The target was a peptidoglycan DD-metalloendopeptidase family protein from Phenylobacterium sp., possibly a single domain of it.

Target sequence: REHEGVDYVATAGQTVTAPISGYVSKIGYAYPDDQTLRFVEIDNPALHLTARVFYVDPGVAVGDAVAIGHPIGAAHSLQQRYRGITDHVHLEIAEAGQKVDAQRLILARNETVPVEAAGD

Starting antibody Fv, numbered sequentially along each chain: VH: QVQLQQSGAEVKKPGESLKISCKGSGYTFTDYFIGWVRQMPGKGLEWMGIIDPDDSDTRYSPSFQGQVTISADKSISTAYMQWSSLKASDTAMYYCARLDEIESKTRGYTLNLVIVIWGQGTMVTVSS VL: DIQMTQSPSTLSASVGDRVTITCRASQSIGNYLAWYQQKPGKAPKLLIYQATNLESGVPSRFSGSESGTEFTLTISSLQPDDFATYYCQQLSRGPFTFGQGTKLEIK

The predicted pose of the binder on its target:
Amino acid sequence: REHEGVDYVATAGQTVTAPISGYVSKIGYAYPDDQTLRFVEIDNPALHLTARVFYVDPGVAVGDAVAIGHPIGAAHSLQQRYRGITDHVHLEIAEAGQKVDAQRLILARNETVPVEAAGD
Amino acid sequence: QVQLQQSGAEVKKPGESLKISCKGSGYTFTDYFIGWVRQMPGKGLEWMGIIDPDDSDTRYSPSFQGQVTISADKSISTAYMQWSSLKASDTAMYYCARLDEIESKTRGYTLNLVIVIWGQGTMVTVSS
Amino acid sequence: DIQMTQSPSTLSASVGDRVTITCRASQSIGNYLAWYQQKPGKAPKLLIYQATNLESGVPSRFSGSESGTEFTLTISSLQPDDFATYYCQQLSRGPFTFGQGTKLEIK
């Protein structure tokens, strides 16, 4: 929706991982009329970062501590809502409450991308 | 005690406006979505639309888009449905319902939306 | 939009009977399927959520099952309190459509 996030190609069922360390602060809905498109929010108060990873079937609960790269769920197909789109997860990061360029932040901090490579 | 209290029955004429209310109590109103359901006399249940009261994000069933307005006033924990010009075919029972999160029994601790809490209904009668 | 085709529209049965009501979704809805009971003049009452999970306080004679896009509500031994109208609802993607309803009548 907004260009303040980054899309990462992900096959439905592919493992999605935490892009920052912290605590799961929320499991929400991308849209009020779609129960299948969720987000996992991770809050790191020490770094003043909050990350939301969208289009994931959550594999964690609110209050869980996660490290960078910790599995947080599996990618959910977007085809039911956006026929023909390449399936992906969407990452938004807020620093001190302000959305930032998540890709640049990840590279600058040597953080992981939110999806594992396929093919194990 | 969690409740959705709806406004009382209405008898109206075609062309009149109407706003009915659904007041939530016993919980934090902005934490839950509110859906609206129509039931015409002797007929089944019809989904009309849904609102997130926290930011007023509102979605309508296509057959009701442009026919009604769903809104909320979070300062008084109240959702609304409004018609600008009623028709006889609007005669029905109207329910509001809270979409509750419930723990999934599958591994992963996912929460699924269900409807447990319903308002008592508002009967709207539109006749000449 | 996801269509929910519910059958039968009317079902006549006797106390003690096993009854089955079916809903079929026009598209995949996972397990985002609820069953409701409605008596005249009352709001619907949730029986089953996530296709198979019994809501608190609902008698164990009620059960739900799913196979692909076909969903079934079963009452294993019908009781007098069970004569009502039953609806399925998909809660996967909006509009959160209902089936047409099944009126369960005493024979």
């Amino acid at each position: 929706r907004e260009h303040e996030g980054v899309d990462y190609v992900a096959t439905a069922g592919q493992t999605v991982t935490a892009p920052i360390s912290g605590y799961v602060s929320k499991i929400g809905y991308a849209y009020p009329d779609d129960q299948t498109l969720r987000f996992v929010e991770i809050d790191n108060p020490a770094l003043h970062l909050t990350a939301r990873v969208f289009y994931v079937d959550p594999g964690v609960a609110v209050g869980d501590a996660v490290a960078i790269g910790h599995p947080i769920g599996a990618a959910h197909s977007l085809q039911q809502r956006y026929r023909g789109i390449t399936d992906h997860v969407h990452l938004e990061i807020a620093e001190a409450g302000q959305k930032v360029d998540a890709q640049r932040l990840i590279l600058a901090r040597n953080e992981t991308v939110p999806v594992e490579a396929a093919g194990d | 005690q969690v409740q959705l209290q709806q406004s009382g029955a209405e008898v109206k004429k075609p062309g009149e406006s109407l706003k009915i209310s659904c007041k939530g109590s016993g919980y934090t109103f902005t934490d839950y979505f509110i859906g609206w359901v129509r039931q015409m006399p002797g007929k089944g249940l019809e989904w009309m639309g849904i609102i997130d009261p926290d930011d007023s994000d509102t979605r309508y069933s296509p057959s009701f888009q442009g026919q009604v307005t769903i809104s909320a006033d979070k300062s008084i924990s109240t959702a609304y449905m409004q018609w600008s010009s009623l028709k006889a075919s609007d005669t029905a029972m109207y329910y509001c319902a809270r979409l509750d999160e419930i723990e999934s029994k599958t591994r992963g601790y996912t929460l699924n939306l269900v409807i447990v809490i319903w308002g008592q209904g508002t009967m709207v009668t539109v006749s000449s | 939009d996801i269509q929910m085709t519910q059958s039968p529209s009317t079902l006549s049965a006797s106390v003690g009977d096993r009854v089955t009501i079916t809903c079929r979704a026009s598209q995949s809805i996972g397990n985002y399927l609820a069953w409701y009971q409605q008596k005249p003049g009352k709001a619907p009452k949730l029986l089953i959520y996530q296709a198979t999970n019994l809501e608190s306080g609902v008698p164990s004679r009620f059960s739900g099952s799913e196979s692909g896009t076909e969903f079934t509500l079963t009452i294993s031994s019908l009781q007098p309190d069970d004569f009502a109208t039953y609806y399925c609802q998909q809660l996967s993607r909006g509009p959160f459509t209902f089936g047409q309803g099944t009126k369960l009548e005493i024979k």

Every structure and outcome here reflects how a prediction model saw the interface, and none was measured at the bench.

## Design 1: light G94E

Light G94E was strongly disfavored by the calculation. In the starting design, this CDR-L3 glycine formed a main-chain hydrogen bond with the backbone of target D33. With glutamate there, the antibody could not be placed reliably. Glycine permits close backbone approaches that other residues obstruct, so the added bulk may have been the problem, perhaps worsened by a negative charge beside target D33. The starting design was kept.

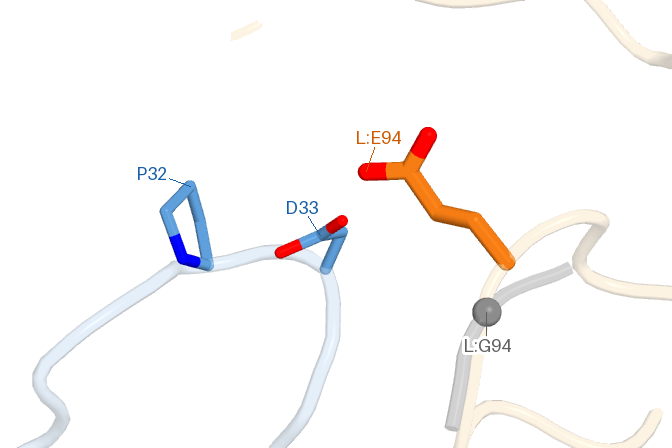
Light G94E near target P32 and D33, with the old side chain in gray, the new one in orange and target residues in blue. Only one of the repeated predictions is pictured each time, with dashes for its possible hydrogen bonds; the text follows the consensus of the predictions, so the two can differ.

## Design 2: heavy E101N and L113R

The calculation disfavored heavy E101N together with L113R, and neither was kept. Both positions lie in CDR-H3. Heavy E101 had only grazed target Y29, whereas heavy L113 had rested against target Y29 and Q35 and made a backbone hydrogen bond to Q35. The mutant gave no dependable pose. A long, charged arginine may be a poor substitute for leucine against a tyrosine ring, but the effects of the two mutations could not be separated.

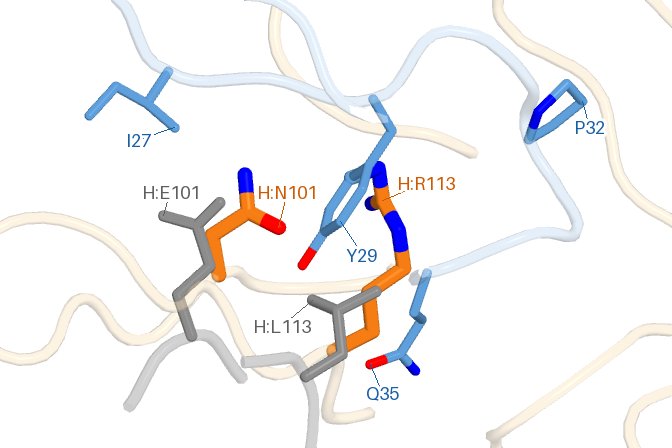
Heavy L113R and E101N with target I27, Y29, P32 and Q35.

## Design 3: heavy L111K

Heavy L111K was favored by the calculation and became the best design so far. The CDR-H3 leucine had made backbone hydrogen bonds to target Y29 and R38. Lysine retained only the bond to Y29, and heavy Y109 lost its contact with target A61. These changes did not explain the gain. Since position 111 engaged the target through its main chain, a polar side chain may simply have suited a partly exposed site.

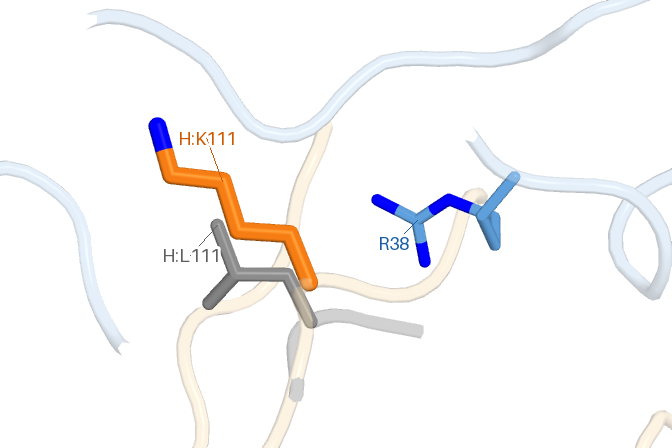
Heavy L111K beside target R38.

## Design 4: heavy T110N and N112R

Heavy T110N and N112R, made together, were favored by the calculation, and both joined heavy K111 in the best design so far. Heavy T110 had brushed target I27 and R38, and heavy N112 had brushed target Y29 and Q35. Afterward, heavy N110 had no consistent partner, and heavy R112 lay near target R38, a normally repulsive pairing of positive charges.

Nearby, heavy Y109 gained a contact with target I27, and the backbone bond from heavy K111 now went to target R38. The benefit may therefore have come from a repositioned CDR-H3 loop, though neither mutation could be credited alone.

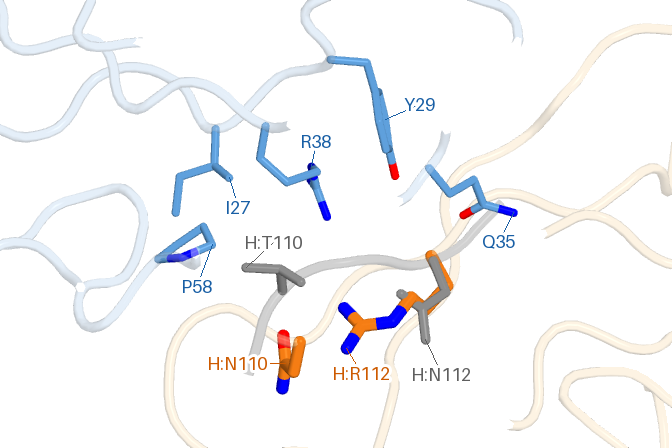
Heavy N112R and T110N with target I27, Y29, Q35, R38 and P58.

## Design 5: heavy K111G and light Y32N

Combining heavy K111G with light Y32N gave a design that the calculation disfavored, so both were dropped. The backbone hydrogen bond at heavy 111 switched from target R38 to Y29, and heavy R112 was no longer close to target R38. In CDR-L1, light Y32 had lain against target Q35, which the smaller asparagine scarcely reached. Losing that aromatic surface or loosening CDR-H3 with glycine could each have contributed.

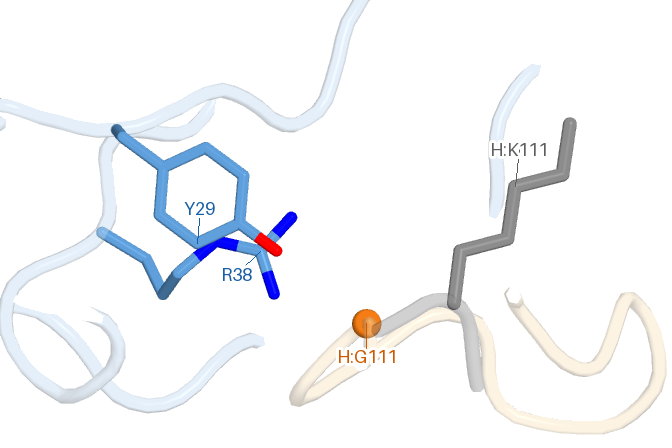
Heavy K111G with target Y29 and R38.

## Design 6: heavy K111T

The calculation was indifferent to heavy K111T, and lysine stayed. Threonine preserved the backbone hydrogen bond to target R38, added one to target Y29, and also bonded to R38 through its side chain. A hydroxyl is a reasonable partner for arginine, but such a bond may gain little when water can serve equally well.

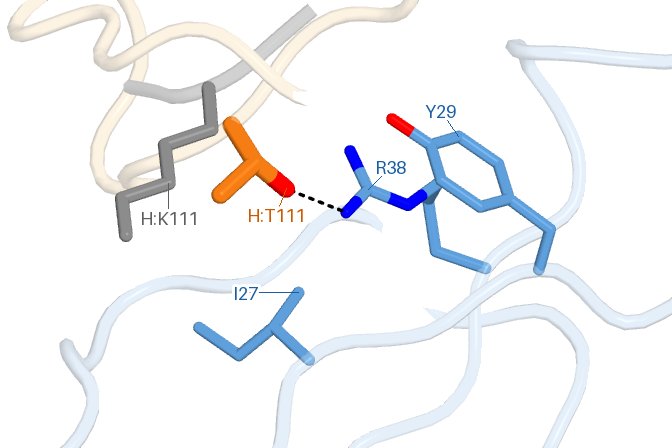
Heavy K111T with target I27, Y29 and R38.

## Design 7: heavy I50T and light Y32W

Heavy I50T with light Y32W was heavily disfavored by the calculation and was not carried forward. Heavy I50, in CDR-H2, had sat against target P32 and D33, while light Y32 had contacted target Q35. No trustworthy binding pose emerged for the mutant. Threonine offers less nonpolar surface to a proline ring, and tryptophan needs more room than tyrosine, so either mutation might have upset the fit around this target loop.

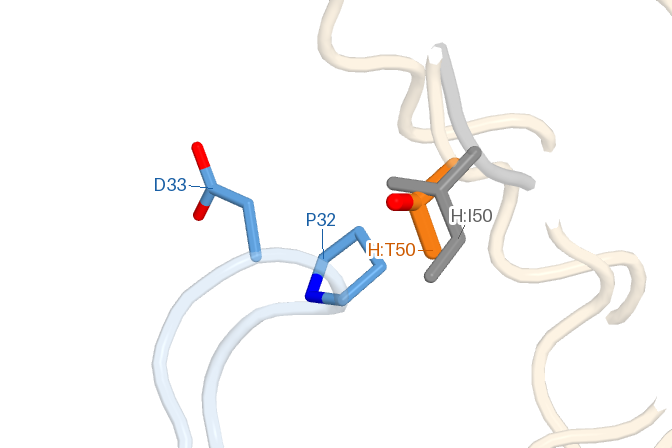
Heavy I50T near target P32 and D33.

## Design 8: heavy L113W

The calculation disfavored heavy L113W, so leucine was retained. Tryptophan kept the contacts with target Y29 and Q35, including the backbone bond to Q35. It also hydrogen-bonded to Y29 and spread across target P32, D33 and D34, while light Y32 reached target T36.

However, heavy F33 lost its contact with target Y29, and heavy K111 lost its backbone bond to target R38. The large indole appeared to make its own contacts at the expense of its neighbors, suggesting that space at this position was limited.

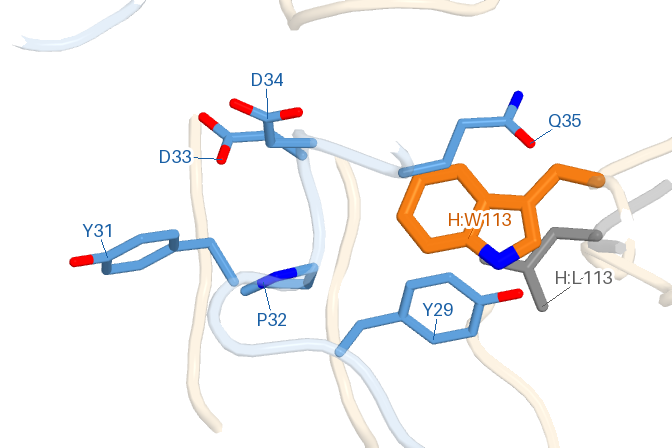
Heavy L113W with target Y29, Y31, P32, D33, D34 and Q35.

## Design 9: light G94V

Light G94V was sharply disfavored by the calculation, and glycine remained. Where glycine had bonded backbone to backbone with target D33, valine left the complex without a well-defined pose. Valine is uncharged, so repulsion alone could not account for the results with both valine and glutamate. More likely, this position had little room for a side chain or needed a backbone conformation suited to glycine.

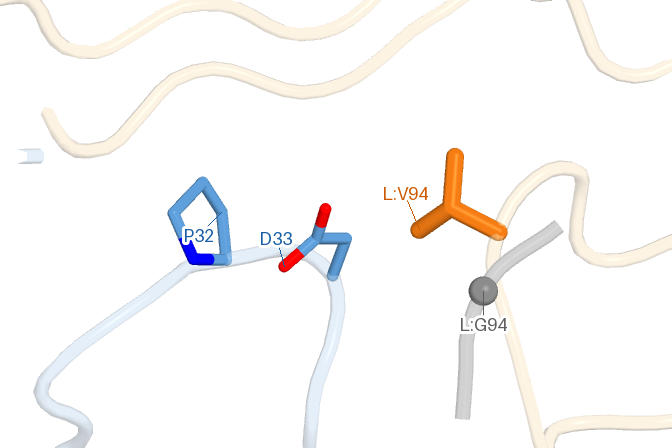
Light G94V near target P32 and D33.

## Design 10: heavy F33R

With heavy F33R, the design was disfavored by a wide margin, and the mutation was discarded. This CDR-H1 phenylalanine had nestled against target Y29 and P32, and the model could not settle on a pose with arginine in its place. Aromatic rings pair well with both tyrosine and proline. A flexible, charged side chain probably could not supply the same flat, nonpolar surface.

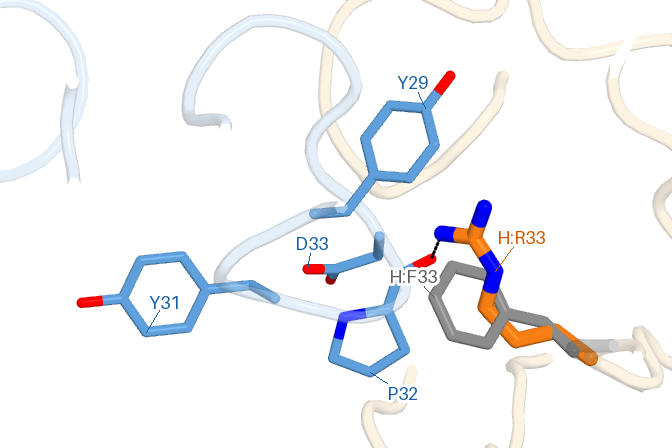
Heavy F33R with target Y29, Y31, P32 and D33.

## Design 11: heavy K111L and light S92L

Heavy K111L plus light S92L was neither favored nor disfavored by the calculation, leaving the best design so far unchanged. In CDR-L3, light L92 maintained the serine's main-chain bond with target Q35 and added a contact with target T36. Meanwhile, the backbone bond at heavy 111 moved from target R38 to Y29, and heavy Y109 lost target I27. Since lysine had earlier been preferred to leucine at heavy 111, a loss there may have offset a gain at light 92, but the pair could not establish that.

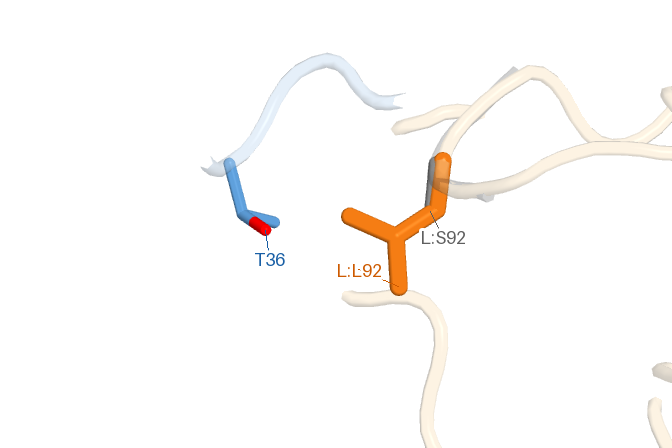
Light S92L beside target T36.

## Design 12: heavy D57K

Heavy D57K was disfavored by the calculation and set aside. Like the original CDR-H2 aspartate, lysine contacted target P32, and it added a hydrogen bond to the backbone of target A30. Heavy R112 also ceased to lie near target R38. These changes looked helpful and did not explain the outcome. One possibility was that the charge reversal unsettled CDR-H2, which already carried the positive heavy R59.

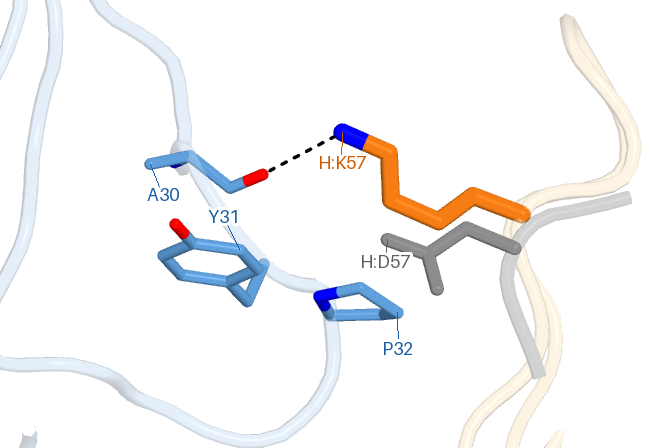
Heavy D57K with target A30, Y31 and P32.

## Design 13: light S92I

The calculation favored light S92I, which was carried forward in the best design so far. Isoleucine preserved the main-chain hydrogen bond with target Q35 and reached target T36, whose methyl group offers a small nonpolar surface. In CDR-H3, heavy K111 lost its backbone bond to target R38, and heavy R112 no longer sat near that positive charge. The gain plausibly came from added hydrophobic contact with the backbone pairing left intact, although reduced repulsion may also have helped.

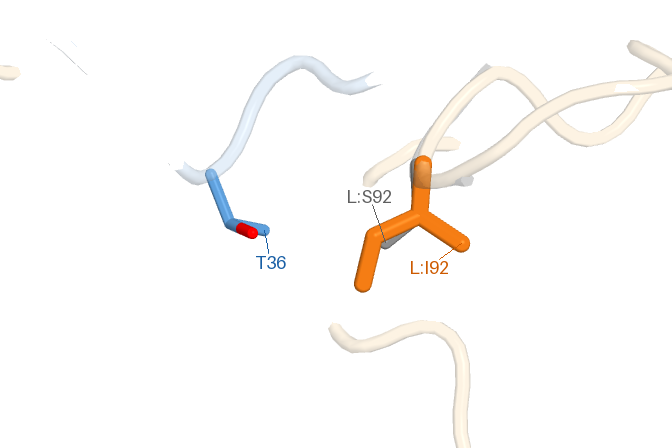
Light S92I beside target T36.

## Design 14: heavy K111T

Heavy K111T, now made alongside light I92, drew no preference from the calculation and was not adopted. Lysine had only skimmed target R38 in this background, while threonine hydrogen-bonded to it through both backbone and side chain. Heavy Y109 gained contacts with target G59 and V60, but heavy E101 lost a hydrogen bond it had been making to target Y29. As in design 6, extra bonds at heavy 111 brought no net benefit.

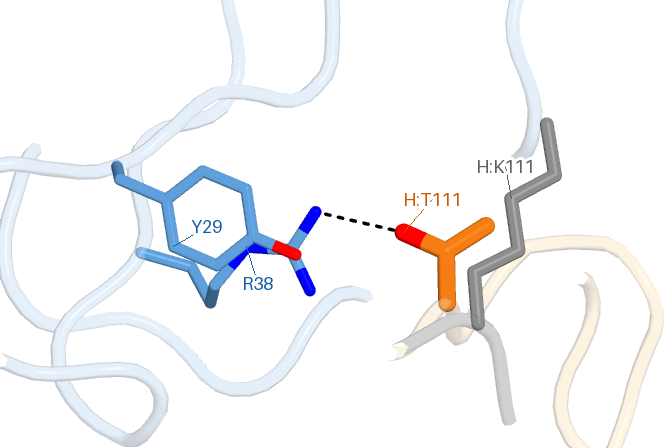
Heavy K111T with target Y29 and R38.

## Design 15: heavy L113V

Shortening the side chain with heavy L113V was disfavored by the calculation, and leucine stayed. Valine still touched target Y29 and Q35 and kept the backbone bond to Q35, so the contacts alone did not explain the decline. It may have filled the space less snugly. Together with the tryptophan result, this suggested that the site suited a medium-sized hydrophobic residue.

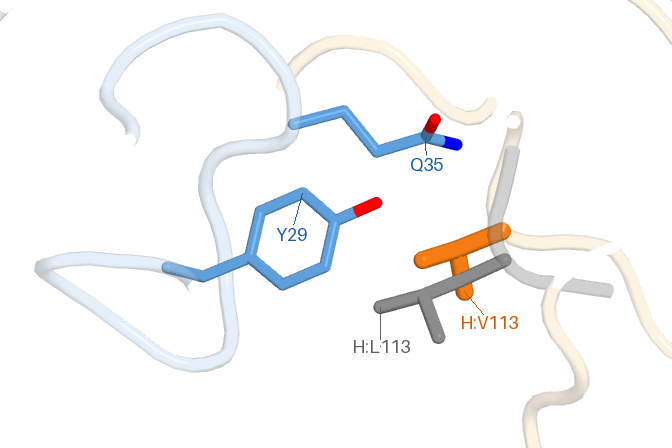
Heavy L113V with target Y29 and Q35.

## Design 16: heavy Y109N

Heavy Y109N made little difference to the calculation and was not kept. The CDR-H3 tyrosine had lain across target I27, R38 and P58, whereas asparagine made no persistent contact. The ring's partners had shifted from design to design, and giving them up cost little, so it was probably peripheral. This also cast doubt on its contact with target I27 as the source of the gain in design 4.

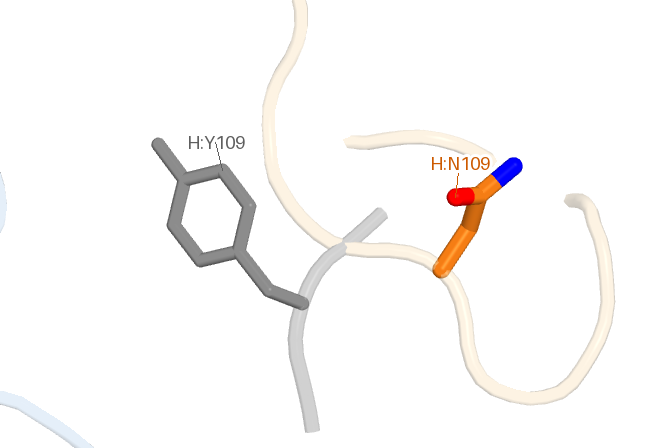
Heavy Y109N, with the earlier binder overlaid on the new pose and no target residue near enough to be drawn.

## The overall best design

Design 13 was the best overall, carrying heavy T110N, L111K and N112R and light S92I. The calculation strongly favored it over the start, although its predicted interface was only moderately confident.

Final sequence: VH: QVQLQQSGAEVKKPGESLKISCKGSGYTFTDYFIGWVRQMPGKGLEWMGIIDPDDSDTRYSPSFQGQVTISADKSISTAYMQWSSLKASDTAMYYCARLDEIESKTRGYNKRLVIVIWGQGTMVTVSS VL: DIQMTQSPSTLSASVGDRVTITCRASQSIGNYLAWYQQKPGKAPKLLIYQATNLESGVPSRFSGSESGTEFTLTISSLQPDDFATYYCQQLIRGPFTFGQGTKLEIK

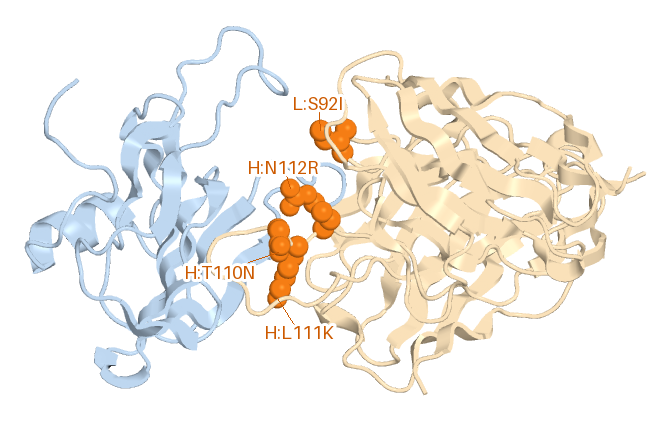
The whole final complex, with the target in pale blue, the antibody in pale orange and the side chains that differ from the start as orange spheres.

## What the predictions favored for this target

The modelled interface centered on target Y29 and the loop from P32 to T36. Here the predictions favored an aromatic ring at heavy 33 against target Y29 and P32, and leucine at heavy 113 against target Y29 and Q35. Heavy I50, D57 and R59 also surrounded target P32. Aspartate was preferred to lysine at heavy 57, while the case for heavy I50 and light Y32 rested on paired mutations.

CDR-L3 held the target loop through backbone hydrogen bonds, from light L91 and I92 to target Q35 and from light G94 to target D33. The predictions favored glycine at light 94 and a hydrophobic isoleucine at light 92 to reach target T36. Light R93 and F96 added contacts but were never varied.

Toward target R38, heavy E101 formed a salt bridge and also hydrogen-bonded to target Y29, though it was never mutated alone. Heavy 109 tolerated a small polar residue, and heavy 111 accepted lysine or threonine about equally.

The changes to avoid, by these predictions, were a side chain at light 94, arginine at heavy 33, lysine at heavy 57, and a much larger or a smaller residue at heavy 113. Added hydrogen bonds or broader contact did not by themselves make a design better, and the favored designs all left the side chains around target Y29 and P32 at heavy 33, 50, 57 and 113 unchanged.